A threonine on a β-strand sat at the heart of this site, with a hydrophobic patch to one side and accessible backbone groups nearby. It belonged to ribosomal RNA small subunit methyltransferase E from Gammaproteobacteria, and the binder was a nanobody of 125 residues.

Target sequence: MRTIRTYVDLPLSAGAELDLPAAAAEHLVRVLRLAVGNPVTLFNGDGHDYAATLLSVGRGATHVRITAMQVNAAESPFALTLAQGLARGDKMDLVVQKATELGVTRVVPLVTERSEVRLDAARAAKRHEHWRAIAVSACEQCGRARVPEILPATPLAAWLTALPDDGALRLALLPTATCSLRQLPAPAAGALVVIGPEGGLGAQDIAALVDAGFTGLNLGPRILRTETAGLAALAALQAMHGDF

Starting nanobody: QVQLQESGGGLVQAGGSLRLSCAASGHTSSINAMGWFRQAPGKEREFVGAIYFFFNITSYADSVKDRFTISRDNAKNTVYLEMNNLKPEDTAVYYCAAAGFGTRSYTEAERRSYWGQGTQVTVSS

Here is the predicted structure of the unmutated complex.
Amino acid sequence: MRTIRTYVDLPLSAGAELDLPAAAAEHLVRVLRLAVGNPVTLFNGDGHDYAATLLSVGRGATHVRITAMQVNAAESPFALTLAQGLARGDKMDLVVQKATELGVTRVVPLVTERSEVRLDAARAAKRHEHWRAIAVSACEQCGRARVPEILPATPLAAWLTALPDDGALRLALLPTATCSLRQLPAPAAGALVVIGPEGGLGAQDIAALVDAGFTGLNLGPRILRTETAGLAALAALQAMHGDF
Amino acid sequence: QVQLQESGGGLVQAGGSLRLSCAASGHTSSINAMGWFRQAPGKEREFVGAIYFFFNITSYADSVKDRFTISRDNAKNTVYLEMNNLKPEDTAVYYCAAAGFGTRSYTEAERRSYWGQGTQVTVSS
Repeated sequence: MRTIRTYVDLPLSAGAELDLPAAAAEHLVRVLRLAVGNPVTLFNGDGHDYAATLLSVGRGATHVRITAMQVNAAESPFALTLAQGLARGDKMDLVVQKATELGVTRVVPLVTERSEVRLDAARAAKRHEHWRAIAVSACEQCGRARVPEILPATPLAAWLTALPDDGALRLALLPTATCSLRQLPAPAAGALVVIGPEGGLGAQDIAALVDAGFTGLNLGPRILRTETAGLAALAALQAMHGDF
Repeated sequence: QVQLQESGGGLVQAGGSLRLSCAASGHTSSINAMGWFRQAPGKEREFVGAIYFFFNITSYADSVKDRFTISRDNAKNTVYLEMNNLKPEDTAVYYCAAAGFGTRSYTEAERRSYWGQGTQVTVSS
């Protein structure tokens, strides 16, 4: 039996006591049925696990004491960005959840030439909140103590203009590409992986990626669905350069 | 280390055609793209066109689009520039250039990593 992991958006330190936020408290006590004296692991995204014990439940607040801080070893040493063309339906939820499990550093939902999903500012903000919550829940399940950064949905050209010159491999997944994983140079600083939506990357997208120093990458002879291709690339890059 | 050698330059009448070649040698597995720039007297070096190996696409400056074609012989590590319907304003020294992985802004001369010596193309009226 493993200790329950719960994210809290609060400062944490060994020896401190705190009231849990209402949502976390309800989940631990009413859904998971933890009681006074039960252990829980808290994390706030700083990279540490905080061992805690429930001191009181169900009367005004759920109160805990943090008994120890431990460095969490679940973070991959290889920085990975997944820039995913907005996919239809709930596919983005799967992508965020599974990319988090695979150790992704950052997820960038992209608006591309062939994106069928269109979001106004309010819907974009709501989707960003939703995807961040999915990443947090995935961290609670998979054991990460740093939440990957989830960016708001961003036009491809704007995202490319803002990229730092940091030595990361810049990869675009295309069925027509001719570079295999084995042909890639050793990365200096991690990798950025772009994948288009269901309709693929268009000519204007490809021109922008070329200008930004991307290399077309092929993941073998079978056509992968958009939600599959990015996750497969993350796993392969973790095996080659990360903690797999 | 990559070395680039151009050939095929010369004198041609307006409306004529010419084919330039650029052979790459050395550490050619590190090359992600090859292309052509040109420099007329008193002008800055300007982008002509490029082939991007792993995207498998070509691109061209607007001034030469539909008249110039870039192709590649992968077995010989050679890129060609076929120039048709040549005009006096195409007169320049033509330089082959190559870029490794991660090179950005391929159309900007200052961002290219490897250059050939150049070959003169002169188009007479």

All structures and binding outcomes here were computed, and none was measured. Numbering runs sequentially along each chain, without an antibody scheme.

The threonine was Thr215, and the starting nanobody reached it with all three loops: Asn32 from CDR1, Phe54 and Phe55 from CDR2, and Phe101 from CDR3. The binder's Tyr52 and Tyr106 rested against Val210 on a target helix. This design served as the first lead.

The first candidate combined Gly102→Asn and Arg104→Tyr in CDR3. Gly102 had grazed the target's Gly213, while Arg104 lay against Ala212 and formed a salt bridge with Asp165, close to the like-charged Arg170. With both edits made, the binder was predicted to grip the target far more loosely than the current lead. No reliable pose emerged, and the damage could not be assigned to either edit.

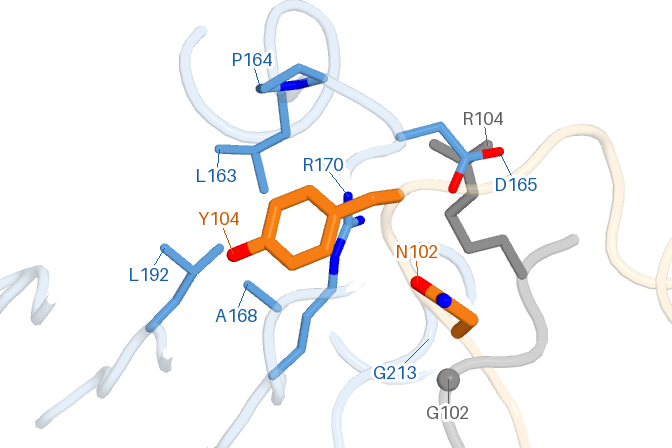
Gly102→Asn and Arg104→Tyr near the target's Asp165, Arg170 and Gly213, with old side chains in gray, new ones in orange and target residues in blue. These views use one predicted model apiece and draw its polar contacts as dashes; the text counts only contacts that most of the models share.

Phe53→Trp enlarged a CDR2 residue whose backbone hydrogen-bonded to the target's Thr178. The modelled interaction benefited, and this became the current lead. Tryptophan kept that bond and added no contact, so the contacts did not explain the gain.

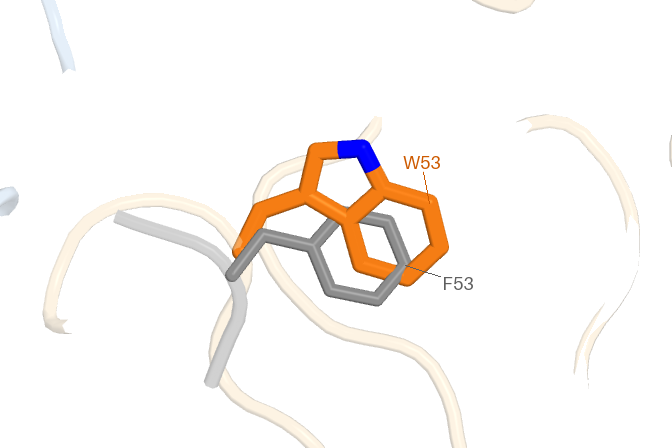
Phe53→Trp, with no target residue close enough to be drawn.

Phe101→Asn replaced a CDR3 ring that leaned on the target's Pro185 and Thr215. The edit was expected to raise affinity and was carried forward. Asparagine settled against Leu169 and Arg170, hydrogen-bonding to the Arg170 backbone and to Thr215. The binder's Asn32 also drew against Thr215 and gained bonds to the backbone of Gly213 and Phe214. A small amide apparently suited these polar strand groups well enough to outweigh two losses, Phe55's contact with the target's Ala172 and Arg104's salt bridge.

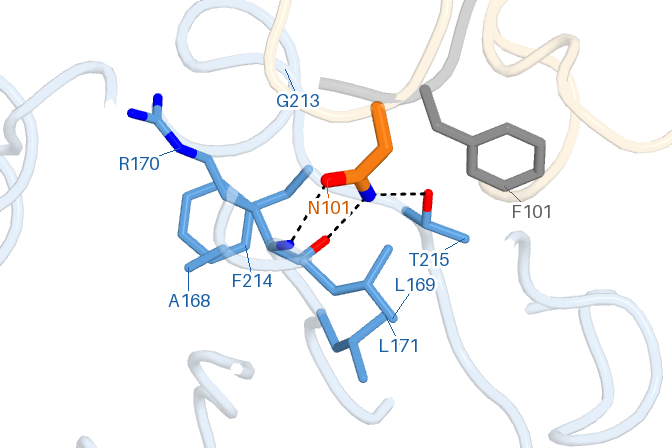
Phe101→Asn among the target's Leu169, Arg170 and Thr215.

Ser29→Ala in CDR1 came with Phe54→Pro in CDR2. Ser29 had only brushed the target's Gln183, whereas Phe54 shared a backbone hydrogen bond with Thr178 and lay against it, Cys179, Thr215 and Gly216. The predicted grip was much looser, with no dependable pose. Proline lacks both an amide hydrogen and an aromatic ring, which made it the likelier cause, though the pair was not separated.

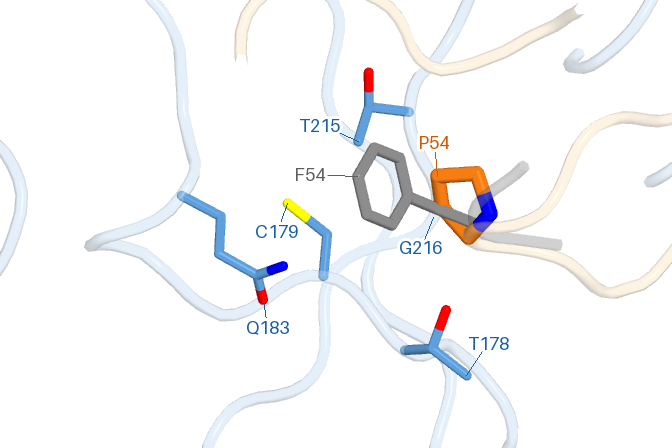
Phe54→Pro beside the target's Thr178, Cys179 and Thr215.

Gly102→Arg put a long, charged side chain where the current lead now made a backbone-to-backbone hydrogen bond with the target's Gly213. The computed interaction suffered badly, and the binder could not be placed with confidence. Such a close approach of two backbones may have left no room for a side chain.

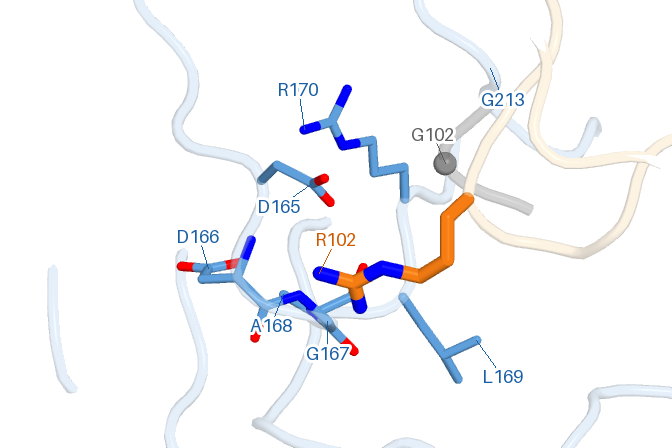
Gly102→Arg near the target's Asp165, Arg170 and Gly213.

The next candidate paired Phe54→Tyr with Thr103→Gln. Phe54 held the target's Thr178 backbone and covered the surface around Cys179, while Thr103 in CDR3 skimmed Ala212 and Gly213. Together the edits were expected to raise affinity, and both entered the current lead. Tyrosine kept the backbone bond and the contacts with Cys179, Thr215 and Gly216, and glutamine only grazed Gly213. No new bond accounted for the gain, and neither edit could claim it alone.

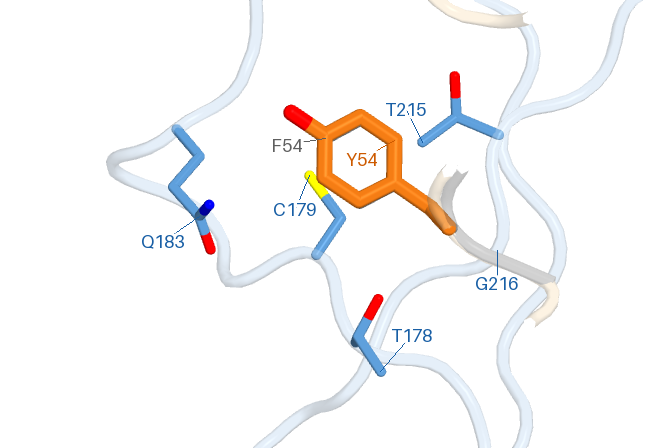
Phe54→Tyr beside the target's Thr178, Cys179, Gln183 and Thr215.

Tyr54→Ile and Phe55→Tyr changed adjacent CDR2 rings. Tyr54 bonded to the target's Thr178 backbone, and Phe55 filled the patch formed by Leu174, Ile206, Val210, Phe214, Thr215 and Gly216. The binder was predicted to hold far more loosely. Isoleucine lost the Thr178 bond and shifted toward Leu174 and Val210. Tyr55 hydrogen-bonded to Thr176 but kept only Leu174 and Ile206 from the original patch. The loop seemed to have slipped, and one new bond was apparently poor compensation.

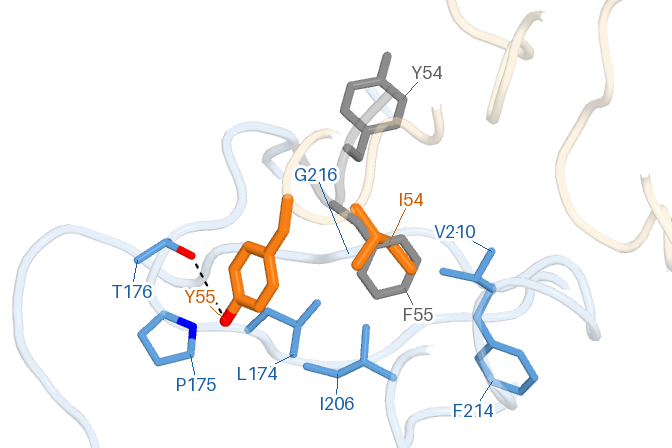
Tyr54→Ile and Phe55→Tyr near the target's Leu174, Thr176, Ile206 and Val210.

Phe55→Tyr was then combined with Arg104→Gly. Phe55 occupied the hydrophobic patch, and Arg104, still against the target's Ala212, by now hydrogen-bonded to the backbone of Leu160 and Leu163. The modelled interaction suffered severely, leaving no trustworthy pose. A hydroxyl in a greasy patch and the removal of arginine's hydrogen-bond donors were both plausible causes.

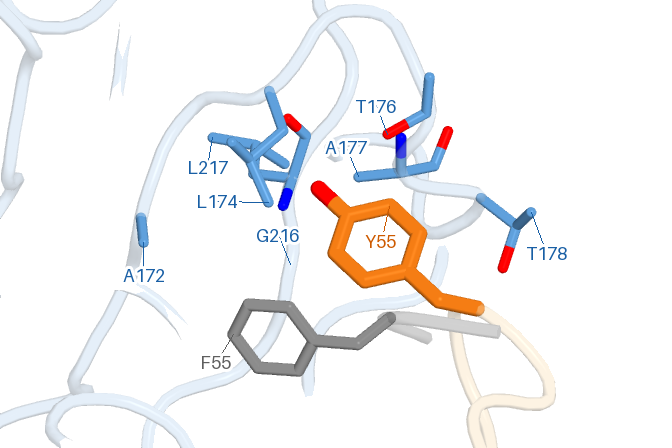
Phe55→Tyr near the target's Ala172, Leu174 and Thr176.

Gly102→Asp placed a short acidic side chain at the backbone contact with the target's Gly213. It was expected to lower affinity sharply, and no convincing pose was found. Since opposite charges had now fared alike, the likelier explanation was crowding, or a loop conformation that only glycine adopts easily.

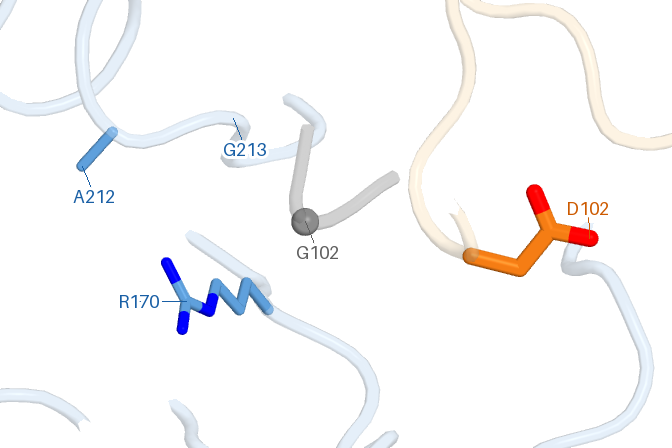
Gly102→Asp beside the target's Arg170, Ala212 and Gly213.

Phe55→Leu and Arg104→Tyr altered the ring against the target's Ile206 and Val210 and the side chain bonded to Leu160 and Leu163. The computed grip was far weaker than the current lead's, and the pose was uncertain. Less hydrophobic bulk and the missing guanidinium group could each have contributed.

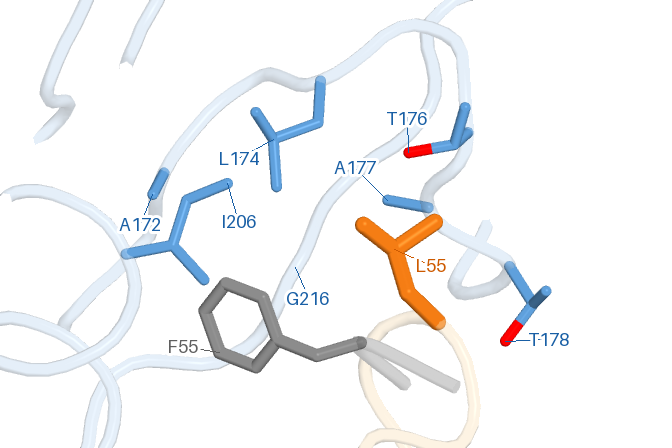
Phe55→Leu near the target's Ala172, Leu174 and Ile206.

Tyr54→Leu changed only the residue that bonded to the target's Thr178 and covered Cys179, Thr215 and Gly216. The predicted interaction suffered greatly, with no reliable placement. Leucine is hydrophobic and can make the same backbone bond, so the flat ring itself probably mattered, consistent with the proline and isoleucine candidates.

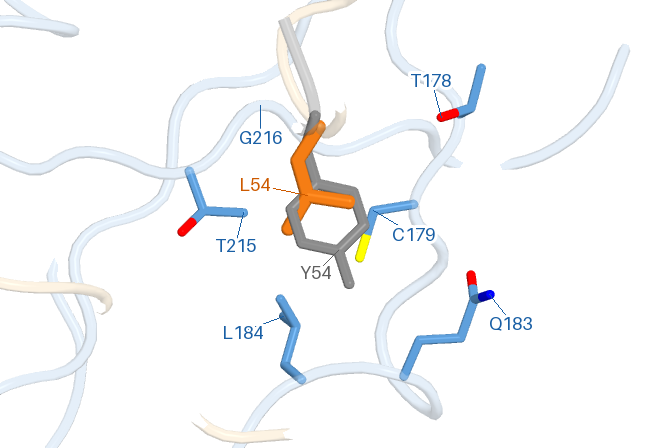
Tyr54→Leu beside the target's Thr178, Cys179 and Thr215.

Asn101→Trp put a large ring in place of the amide bonded to the target's Arg170 backbone and Thr215. It was expected to lower affinity, though less drastically than the edits at position 102. Tryptophan lay against Cys179, Leu184, Pro185 and Thr215, much where phenylalanine had been. The binder's Trp53 and Asn56 gained contacts with Thr178, but both of asparagine's hydrogen bonds vanished, as did Asn32's bond to Gly213 and its close fit against Thr215. The polar network appeared to be worth more than the added hydrophobic contact.

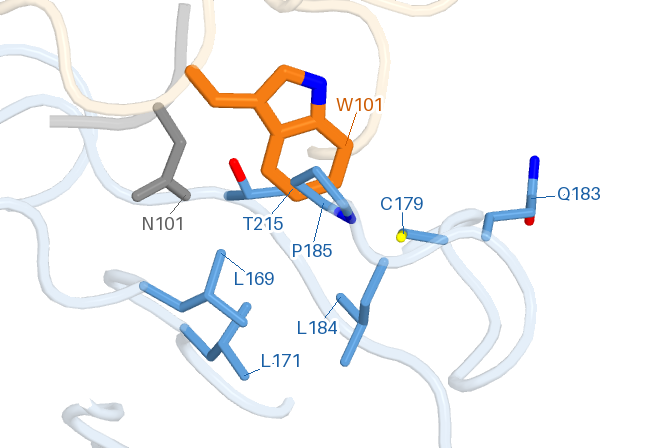
Asn101→Trp among the target's Cys179, Leu184, Pro185 and Thr215.

Phe55→Lys introduced a charge where the ring had met the target's Leu174, Ile206, Val210 and Phe214. The binder was predicted to grip much more loosely, and no credible pose remained. Burying an ammonium group among these side chains would probably be costly.

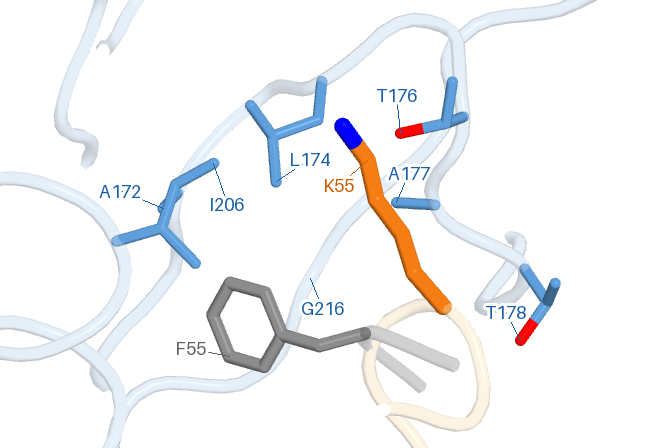
Phe55→Lys near the target's Ala172, Leu174 and Ile206.

Phe55→Leu, on its own, offered that same patch a smaller hydrophobic residue. The modelled interaction suffered heavily. Leucine reached only the target's Leu174 and Ala177, while the binder's Asn32 lost its bond to Gly213 and Tyr54 came away from Gly216. Hydrophobicity alone seemed insufficient, and phenylalanine's reach may also have held neighbouring contacts in place.

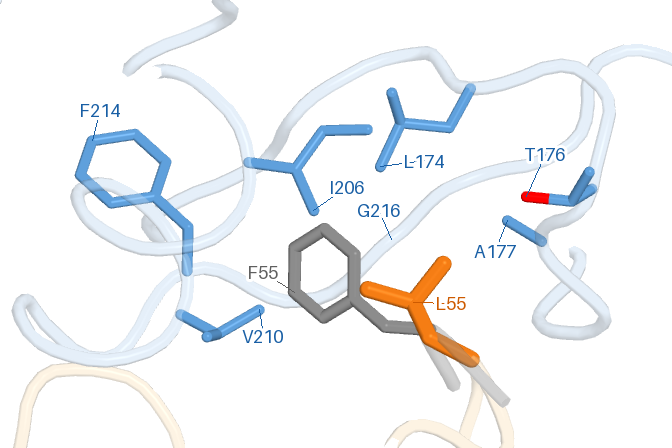
Phe55→Leu with the target's Leu174, Ala177, Ile206 and Val210.

Arg104→Tyr, by itself, replaced the side chain that lay along the target's Ala212 and bonded to the Leu160 and Leu163 backbone. It was expected to lower affinity steeply, and the pose could not be trusted. Despite the nearby positive charge of the target's Arg170, arginine's length and multiple donors apparently served this spot in a way that neither tyrosine nor glycine could.

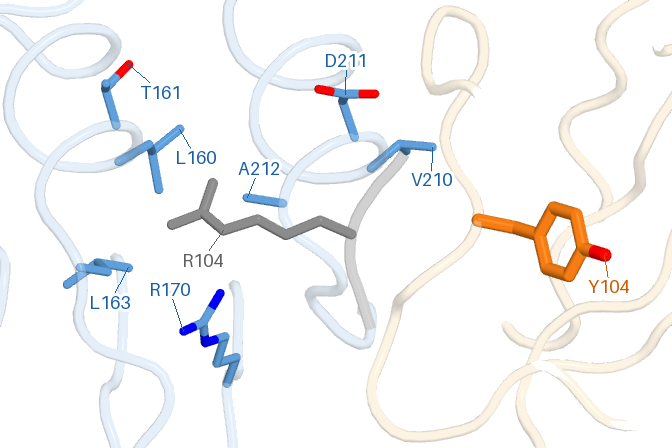
Arg104→Tyr near the target's Leu160, Leu163, Arg170 and Ala212.

Ser29→Phe was joined with Gly102→Asp, at positions that had brushed the target's Gln183 and bonded to Gly213, respectively. The predicted grip was far looser, without a dependable pose. The aspartate had done as much alone, so this said little about position 29 beyond the absence of a rescue.

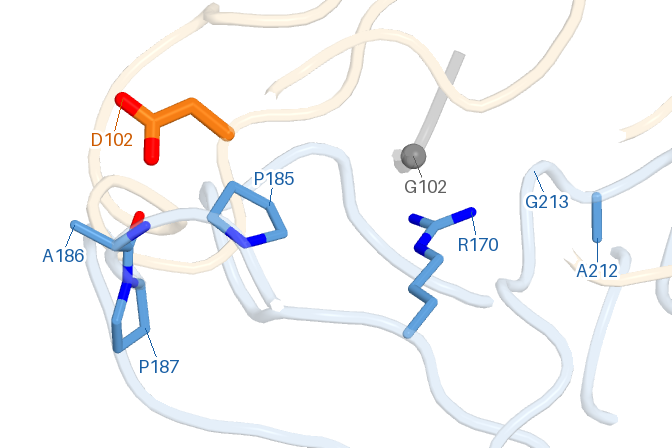
Gly102→Asp near the target's Arg170, Ala212 and Gly213.

Tyr54→Phe came with Ser105→Ile. Tyr54 covered the target's Cys179, Thr215 and Gly216, and Ser105 in CDR3 shared a backbone hydrogen bond with Asp211. The computed interaction suffered, plainly but not drastically. Phenylalanine kept all of tyrosine's contacts, whereas isoleucine made no lasting one. The binder's Tyr106 moved against Asp211, and Arg104 lost its bond to Leu163. This pointed to a branched side chain disturbing CDR3, although the lost tyrosine hydroxyl could not be excluded.

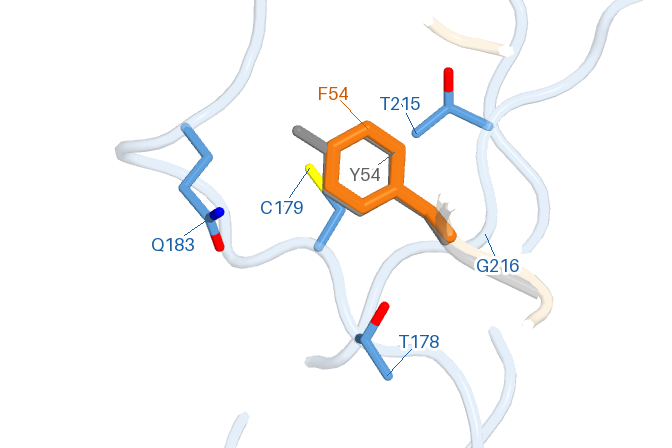
Tyr54→Phe beside the target's Thr178, Cys179 and Thr215.

The best design overall carried Phe53→Trp, Phe54→Tyr, Phe101→Asn and Thr103→Gln. It was predicted to bind far better than the starting nanobody, with a confidently modelled interface.

Final nanobody: QVQLQESGGGLVQAGGSLRLSCAASGHTSSINAMGWFRQAPGKEREFVGAIYWYFNITSYADSVKDRFTISRDNAKNTVYLEMNNLKPEDTAVYYCAAAGNGQRSYTEAERRSYWGQGTQVTVSS

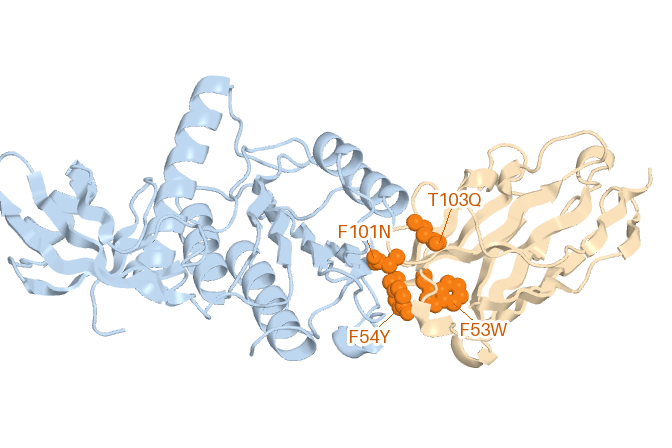
The whole final complex, with the target in pale blue, the binder in pale orange and the side chains that differ from the start as orange spheres.

The predictions favored a binder with aromatic rings in CDR2 and a hydrogen-bonding CDR3, arranged around the target's Thr215. In CDR2, they called for phenylalanine at 55 to fill the patch of Leu174, Ile206, Val210 and Phe214, and for tyrosine or phenylalanine at 54, with its backbone bonded to Thr178. Tryptophan was preferred at 53, for reasons the contacts did not reveal. In CDR3, they favored asparagine at 101 to bridge Arg170 and Thr215 alongside the binder's Asn32, glycine at 102 against Gly213, and arginine at 104 to reach the Leu160 and Leu163 backbone. Less certainly, they supported serine at 105 beside Asp211. They argued against aliphatic replacements at 54 or 55, a charge or probably even a hydroxyl at 55, a large ring at 101, any of the side chains tried at 102, and giving up the arginine at 104.